A glycine, the one residue with no side chain, sits in a loop of the target, an ester cyclase. That loop, other loop segments and a short stretch of helix form the site faced by an 82-residue helical minibinder.

Target sequence: MSRESSIQATEKFGELVNGGQFDAFPEVVAPDCHDHDPAPGQHMGPEGYKAFFTELRTAFPDMQVEVKKLVADGDSVAFAYTLTGTHQGDFNGHKPTGKAIKVRGMQIGRFVDGKMVERWGSSDELGILKQIGAIEG

Starting binder sequence: SNYDATDAELEAESQRVLAEIDRQGDYSKEVQELVRYLQKLQAAARAGEPIPGPETPEQRRRVIAYVQSLLRQKLRQHLANQ

A model of the two together, with the target as the first chain:
């Protein structure tokens, strides 16, 4: 009976990301959360997400994640999103370019008691690199 | 962290990642674009030349480590799909 609580936790996670409230990730991410598709250099659990999103928001201070489609079944929530932002800080060694990005991603989270315990995800790092001009295309 | 690695250590890791890509036969356009970028970065490192974006040796090392990590992520996804 966790479908609604899993959706609410997913929505809260997105709110925390968009609001820069990364210290609050323990509200929706379990301490032992396992990410099958961690971002480069990302550690597991809420502190891993805090560090990752802190660096991402440094690169793109105006970053926003917009959920485009969400489905839920049982304890799992899947969604597609867009990430937008303007390259205004260091991105993994790339000096700011001032260029806008808009890329798609997808993820699935599994939840227990309103906290994410497991994640799969696919994100478009190549798209970011192209849009900031590091790679042609 | 990979940010503390020497140029020689990063080049050795690039060679290992590229060799593994070749062994697995992952020739997707996405992977090949990242491979070309990594090779360009390594060529600049060997030549002591700046390139736009990672303009300093330290920035270049950070980008090399980042691209290596992206390629290893793509390799893991490729193997999971076999």
């Amino acid at each position: 009976m966790s479908r609604e609580s899993s959706i609410q936790a997913t929505e809260k996670f997105g709110e925390l990301v968009n609001g820069g409230q990364f210290d609050a990730f323990p509200e929706v991410v379990a301490p032992d959360c396992h990410d099958h598709d961690p971002a480069p250099g990302q550690h597991m659990g809420p502190e891993g997400y805090k560090a990752f999103f802190t660096e991402l928001r440094t690169a793109f201070p105006d970053m926003q994640v917009e959920v485009k489609k969400l489905v839920a079944d049982g304890d799992s929530v899947a969604f597609a999103y867009t990430l937008t932002g303007t390259h205004q800080g260091d991105f993994n060694g790339h000096k700011p370019t001032g260029k806008a990005i808009k890329v798609r991603g997808m993820q699935i989270g599994r939840f227990v008691d309103g906290k994410m315990v497991e994640r799969w995800g696919s994100s478009d790092e190549l798209g970011i690199l192209k849009q900031i001009g590091a790679i042609e295309g | 962290s990979n940010y503390d690695a020497t140029d020689a250590e990063l080049e050795a890791e690039s060679q290992r990642v590229l060799a593994e890509i070749d062994r697995q036969g992952d020739y997707s356009k996405e992977v090949q674009e990242l491979v070309r970028y990594l090779q360009k970065l390594q060529a600049a490192a060997r030549a002591g030349e700046p390139i736009p974006g990672p303009e300093t040796p330290e920035q270049r090392r950070r980008v090399i480590a980042y691209v290596q990590s992206l390629l290893r992520q793509k390799l893991r996804q490729h193997l999971a799909n076999q």

Every structure and outcome here is predicted, and none comes from measurement. Each step applies mutations to the best binder so far, called the current lead.

## Step 1: Positions 37, 59 and 73

What does Y37->I + Q59->Y + Q73->Y do? Y37, on helix 2, hydrogen-bonds to target H94 and lies against target A134 and I135. On helix 3, Q59 grazes target G93 and K95, and Q73 hydrogen-bonds to the backbone of target P38.

The variant scores far below the starting design and cannot be placed reliably on the target. Losing Y37's ring and hydroxyl may contribute.

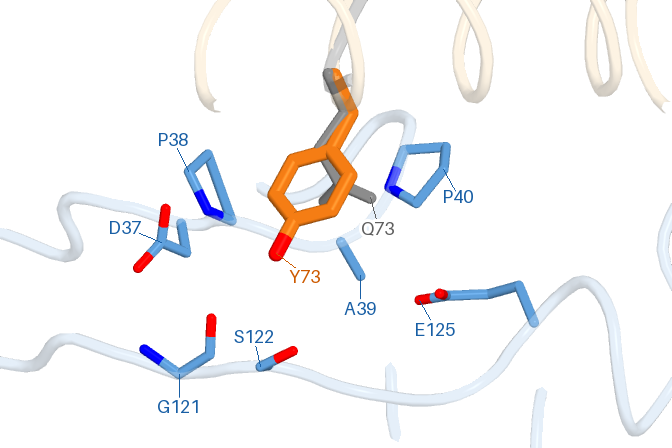
Q73->Y is overlaid on the earlier pose near target P38, P40 and E125, with the old side chain gray, the new one orange and target residues blue. Dashes in these pictures mark polar contacts in a single prediction; the text goes by what most predictions agree on, which may be fewer bonds.

## Step 2: Positions 62 and 66

How does R62->L + Y66->F fare on helix 3? R62 forms a salt bridge with target D90 and touches target N92 and G93. Y66 nestles against target P40, F91, N92 and L129.

The calculation strongly disfavors the pair, and no dependable complex emerges. Both mutations remove polar groups, so the charge, the hydroxyl or both may matter.

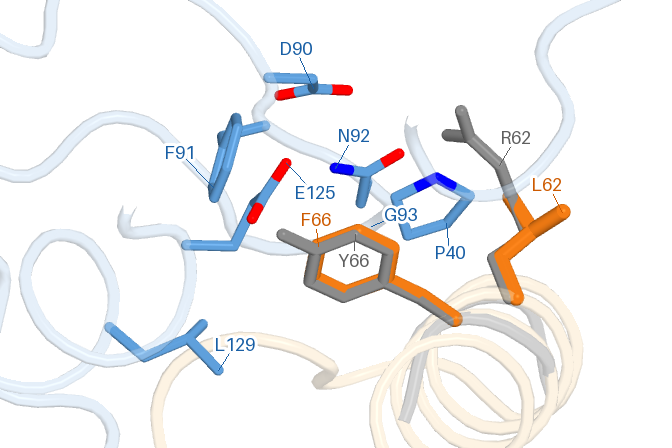
R62->L + Y66->F is shown with target P40, D90, F91 and N92.

## Step 3: Positions 37 and 59

What follows from Y37->V + Q59->M? Y37 spans target H94, A134 and I135, while Q59 only brushes the target's glycine loop.

This is expected to be a much weaker binder, with no clear docking position. As in step 1, a small branched side chain probably lacks tyrosine's reach, although position 59 changes both times.

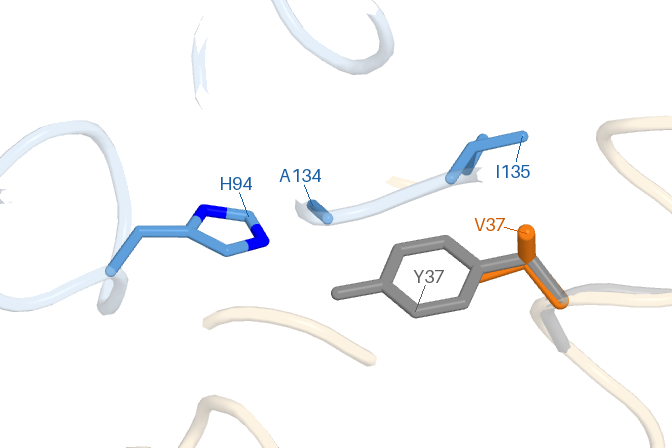
Y37->V is overlaid on the earlier pose beside target H94, A134 and I135.

## Step 4: Positions 30, 59 and 62

What happens when E30->R + Q59->E + R62->V rearranges the charges? E30, on helix 2, rests on target L126, Q59 skims target G93, and R62 pairs with target D90.

The result scores far below the current lead, and its placement is uncertain. Removal of the arginine, shared with step 2, is a plausible cause.

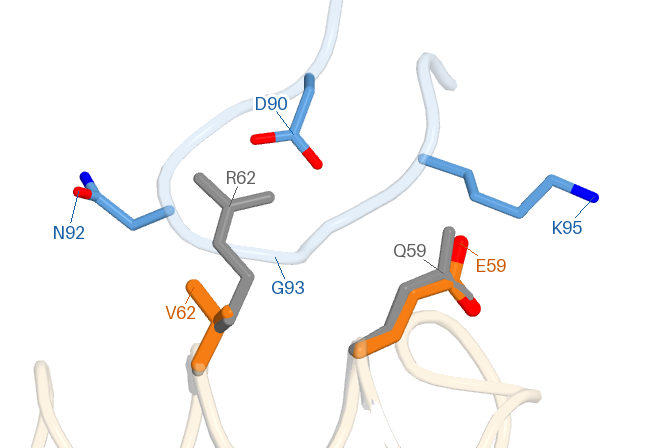
Q59->E + R62->V is overlaid on the earlier pose near target D90, G93 and K95.

## Step 5: Positions 55 and 63

Does E55->H + V63->S shift the prediction? E55, in the loop before helix 3, forms a salt bridge with target K95. V63, on that helix, lies against target G93 and H94.

The variant scores about level with the current lead and is not kept. Binder H55 touches and hydrogen-bonds to target K95, S63 hydrogen-bonds to the backbone of target N92, and Q59 settles onto target G93. These contacts may offset those lost.

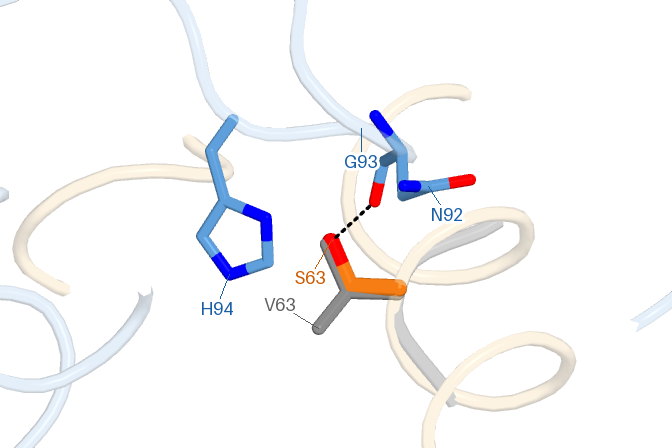
V63->S appears with target N92, G93 and H94.

## Step 6: Positions 30, 54 and 66

What comes of E30->R + P54->A + Y66->N? E30 contacts target L126, loop residue P54 grazes target G93 and H94, and Y66 lies among target P40, F91, N92 and L129.

The combination is heavily disfavored by the calculation and yields no trustworthy pose. Asparagine probably cannot cover the surface that the ring does, though the other mutations may contribute.

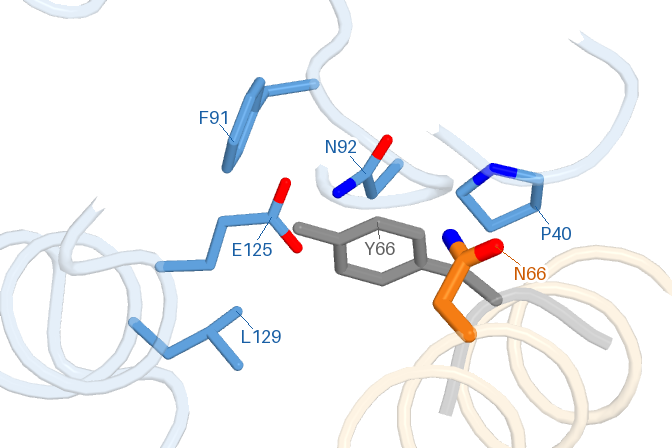
Y66->N is drawn among target P40, F91, N92 and L129.

## Step 7: Positions 33 and 66

How does E33->D + Y66->H compare? E33, on helix 2, touches target L126 and forms a salt bridge with target K130. Y66 bridges the target's P40 and F91 loops.

It scores below the current lead. Binder D33 keeps the salt bridge but leaves target L126, while H66 holds only target N92, with a hydrogen bond. The smaller side chains seem to keep polar partners at the expense of hydrophobic packing.

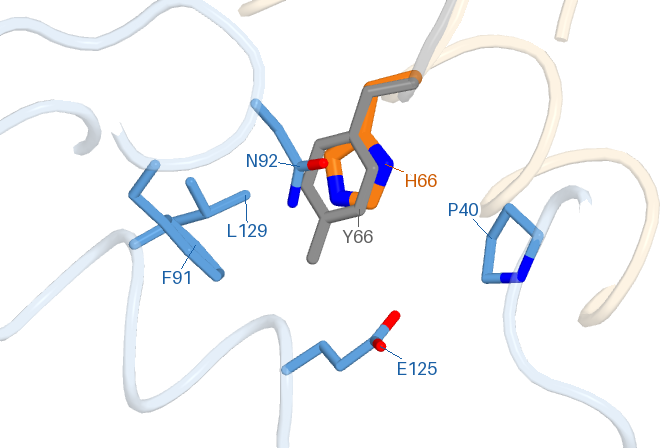
Y66->H is shown near target P40, F91, N92 and L129.

## Step 8: Positions 53, 70 and 77

What is the effect of G53->S + L70->R + Q77->K? Loop residue G53 skims target G93 through K95. On helix 3, L70 presses on target P40 and E125, and Q77 grazes target D37 and G121.

A much weaker binder is expected, and its position is unresolved. Arginine may fit poorly where leucine meets the target's proline, but there are no reliable contacts to confirm this.

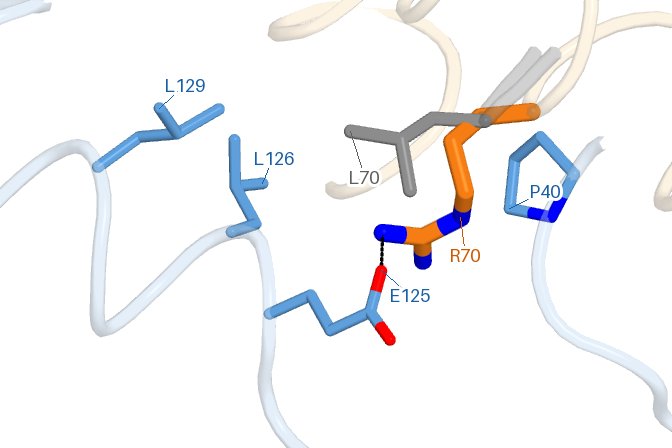
L70->R appears beside target P40, E125, L126 and L129.

## Step 9: Positions 66 and 69

Where does Y66->L + S69->Q leave the design? Both helix 3 residues touch target P40, and Y66 also reaches target F91, N92 and L129.

It scores far below the current lead, without a credible docked structure. Leucine may be a poor substitute for the flat ring, or glutamine may crowd the proline.

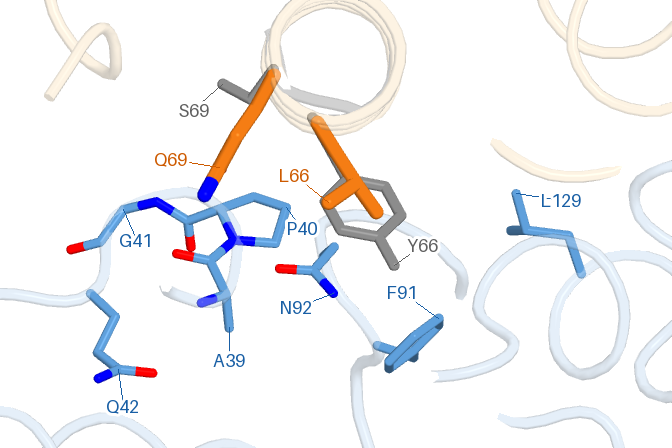
Y66->L + S69->Q is overlaid on the earlier pose near target P40, F91, N92 and L129.

## Step 10: Positions 54, 59 and 73

What does P54->I + Q59->G + Q73->R change? P54 and Q59 make only glancing contact around target G93, and Q73 hydrogen-bonds to the backbone of target P38.

The variant is expected to be a stronger binder and becomes the current lead. R73 now forms a salt bridge with target E125, I54 rests on target H94, and G59 hardly meets target G93. Binder G53 also gains a hydrogen bond to target K95, backbone to backbone. Charge pairing and a closer loop fit could both help, but their shares cannot be separated.

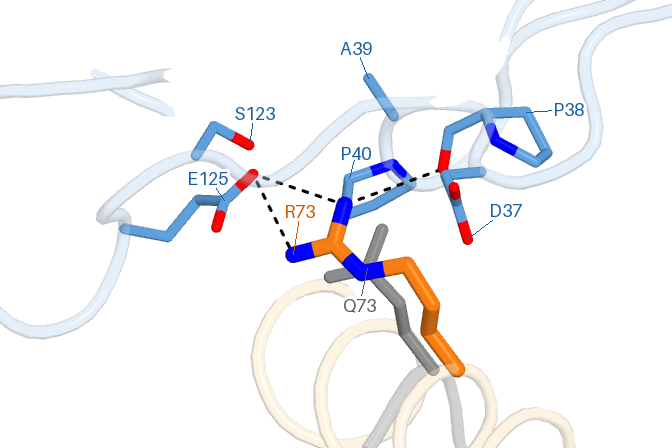
Q73->R is shown with target D37, P38, S123 and E125.

## Step 11: Positions 30, 33 and 66

How does the design respond to E30->Q + E33->N + Y66->L? Both glutamates touch target L126, E33 pairs with target K130, and Y66 covers target P40, F91, N92 and L129.

The calculation strongly disfavors this set. Q30 touches target L126 and K130, while N33 trades its contacts for a hydrogen bond to the backbone of target E136. L66 meets target N92, E125 and L129 but misses P40 and F91. Binder L70 moves from target P40 to L126, and R62 leaves target G93 and gains a salt bridge with the target's own E55. Uncovering the proline and breaking the lysine pairing are likely costs.

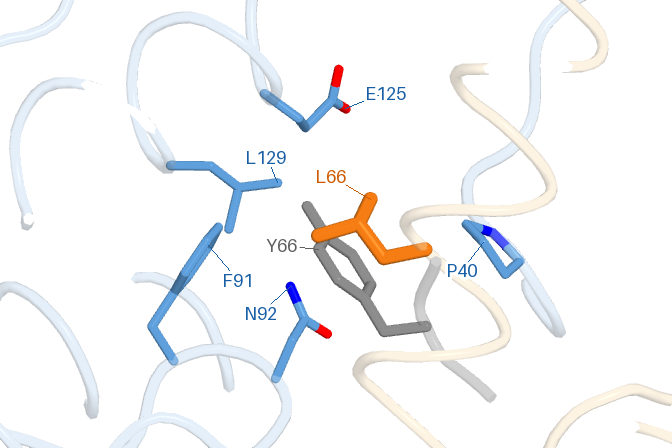
Y66->L is drawn with target P40, F91, N92, E125 and L129.

## Step 12: Positions 54 and 76

What results from I54->V + R76->K? I54 leans on target H94, while R76, on helix 3, just brushes target P38.

The calculation has no clear preference, so the current lead stays. V54 only grazes target G93 and H94, K76 skims target H36, and binder E55 loses its packing against target K95. These small contacts appear to count for little here.

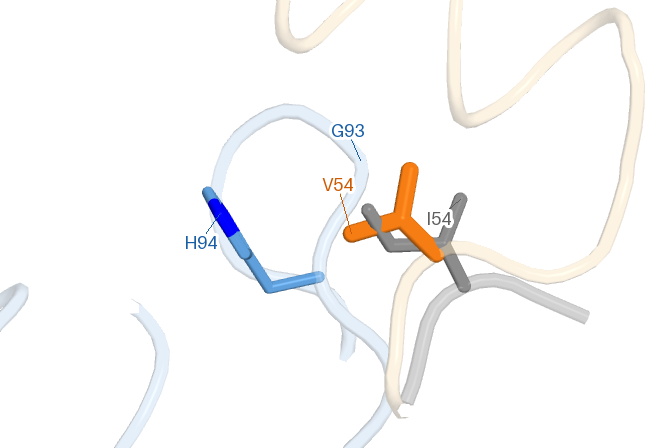
I54->V appears next to target G93 and H94.

## Step 13: Positions 17 and 59

What happens with V17->I + G59->A? V17, on helix 1, has no lasting contact with the target, and G59 scarcely reaches target G93.

This pair scores above the current lead and replaces it. I17 still makes no steady contact, but A59 sits against target G93, and Y66 adds contact with target E125. A methyl group can fill space beside a glycine, and alanine generally stabilizes a helix more than glycine does. Either effect could help, as could an internal effect of I17.

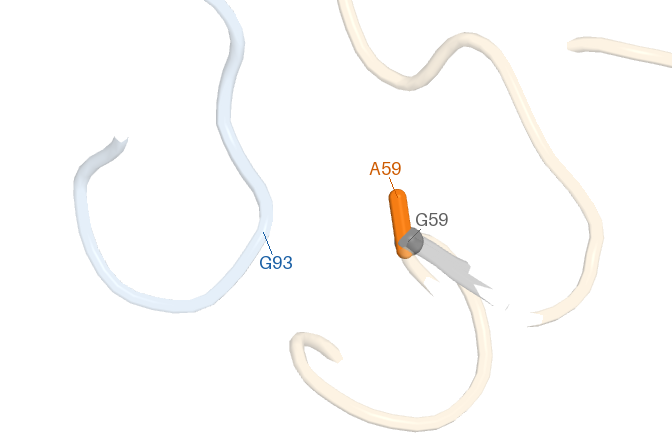
G59->A is shown opposite target G93.

## Step 14: Positions 56 and 59

How does T56->S + A59->G fare? Loop residue T56 makes no persistent target contact, and A59 rests on target G93.

The variant is expected to be a weaker binder. S56 likewise finds no steady partner, and G59 returns to a glancing contact. This supports a role for the alanine, although position 59 again does not change alone.

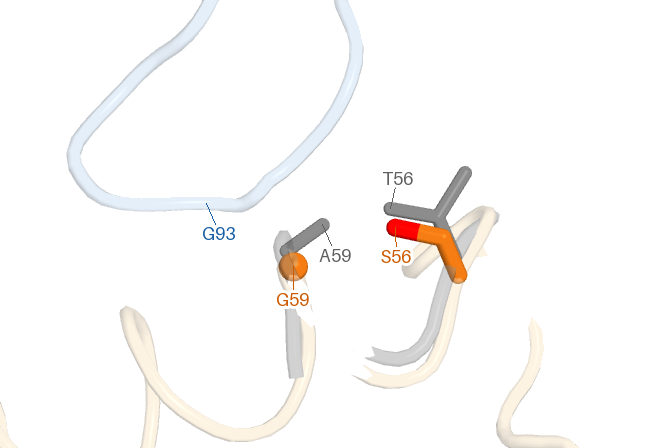
T56->S + A59->G is drawn with target G93.

## Step 15: Positions 59 and 70

What does A59->V + L70->I do to the fit? A59 meets target G93, and L70 touches target P40 and E125.

The design scores far below the current lead. V59 still contacts target G93, but I70 keeps only target E125. Binder G53 loses its hydrogen bond to target K95, I54 leaves target H94, and R62 leaves target G93. Both new side chains branch close to the backbone, which may push helix 3 and its neighboring loop out of position.

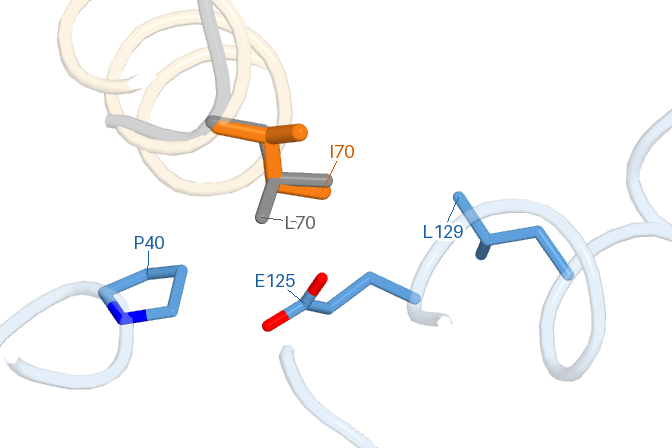
L70->I appears with target P40, E125 and L129.

## Step 16: Positions 30 and 53

What follows from E30->F + G53->D? E30 lies on target L126, and G53 shares a backbone hydrogen bond with target K95.

The pair is strongly disfavored by the calculation. Both contacts survive, D53 adds one with target T97, and Y66 loses one with target E125. Such modest changes do not explain so large a drop.

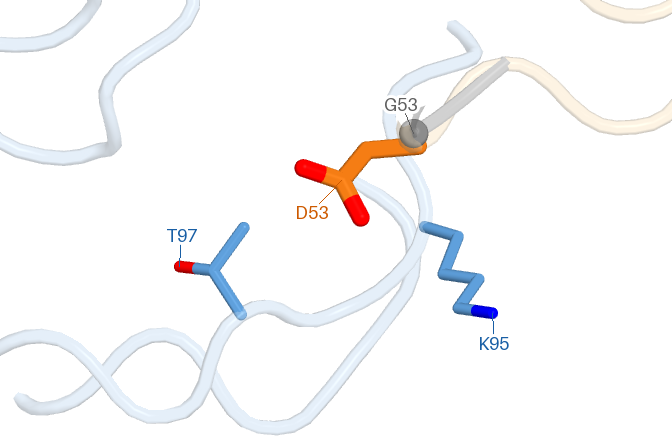
G53->D is shown beside target K95 and T97.

## Step 17: Positions 55 and 70

How does E55->K + L70->M compare? Binder E55 forms a salt bridge with target K95, and L70 sits against target P40 and E125.

It scores below the current lead. K55 still touches target K95 but loses the bridge, and M70 exchanges target P40 for L129. Binder E33 also stops packing against target L126, as does Y66 against target E125. Adjacent positive charges and reduced cover for the proline are both plausible reasons.

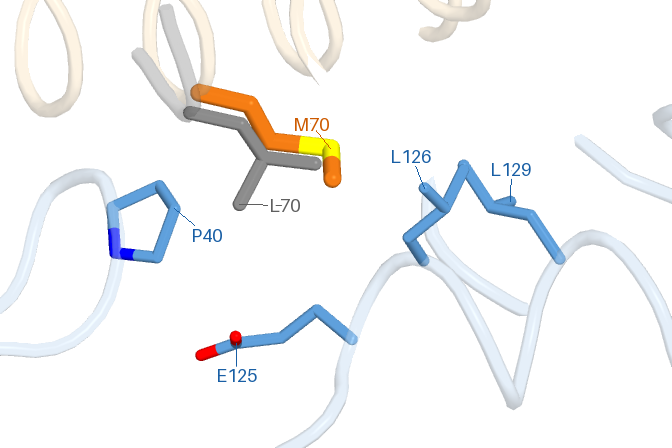
L70->M is drawn near target P40, E125, L126 and L129.

## What the target wants

The best design comes from step 13 and scores far above the start, carrying V17->I + P54->I + Q59->A + Q73->R.

Final binder sequence: SNYDATDAELEAESQRILAEIDRQGDYSKEVQELVRYLQKLQAAARAGEPIPGIETPEARRRVIAYVQSLLRRKLRQHLANQ

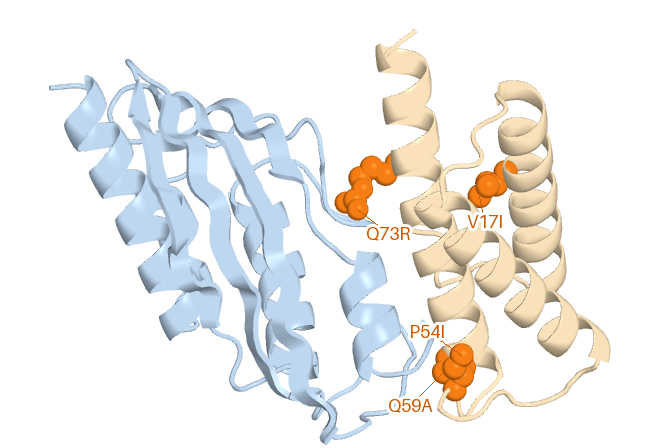
The final complex shows the target in pale blue and the binder in pale orange, with side chains changed from the start as orange spheres.

In this confidently predicted interface, helix 3 carries much of the contact. The predictions favor tyrosine at 66 and leucine at 70 to cover target P40, flanked by arginines at 62 and 73 that pair with target D90 and E125. On helix 2, they favor keeping Y37 against target H94 and E33 paired with target K130, while E30 and L34 cover target L126.

Along the target's glycine loop, the favored design has a small alanine at 59, a backbone hydrogen bond from glycine at 53, and a branched hydrophobic side chain at 54, where isoleucine and valine look comparable. Binder E55 and V63 can give way together to hydrogen-bonding histidine and serine with little predicted change.

The calculation disfavors every variant that replaces binder E30, E33, Y37, G53, R62, Y66 or L70. Because mutations always come in groups, these preferences remain inferences. They advise against uncovering target P40, giving up the salt bridges to target D90 and K130, or placing a positive charge beside target K95.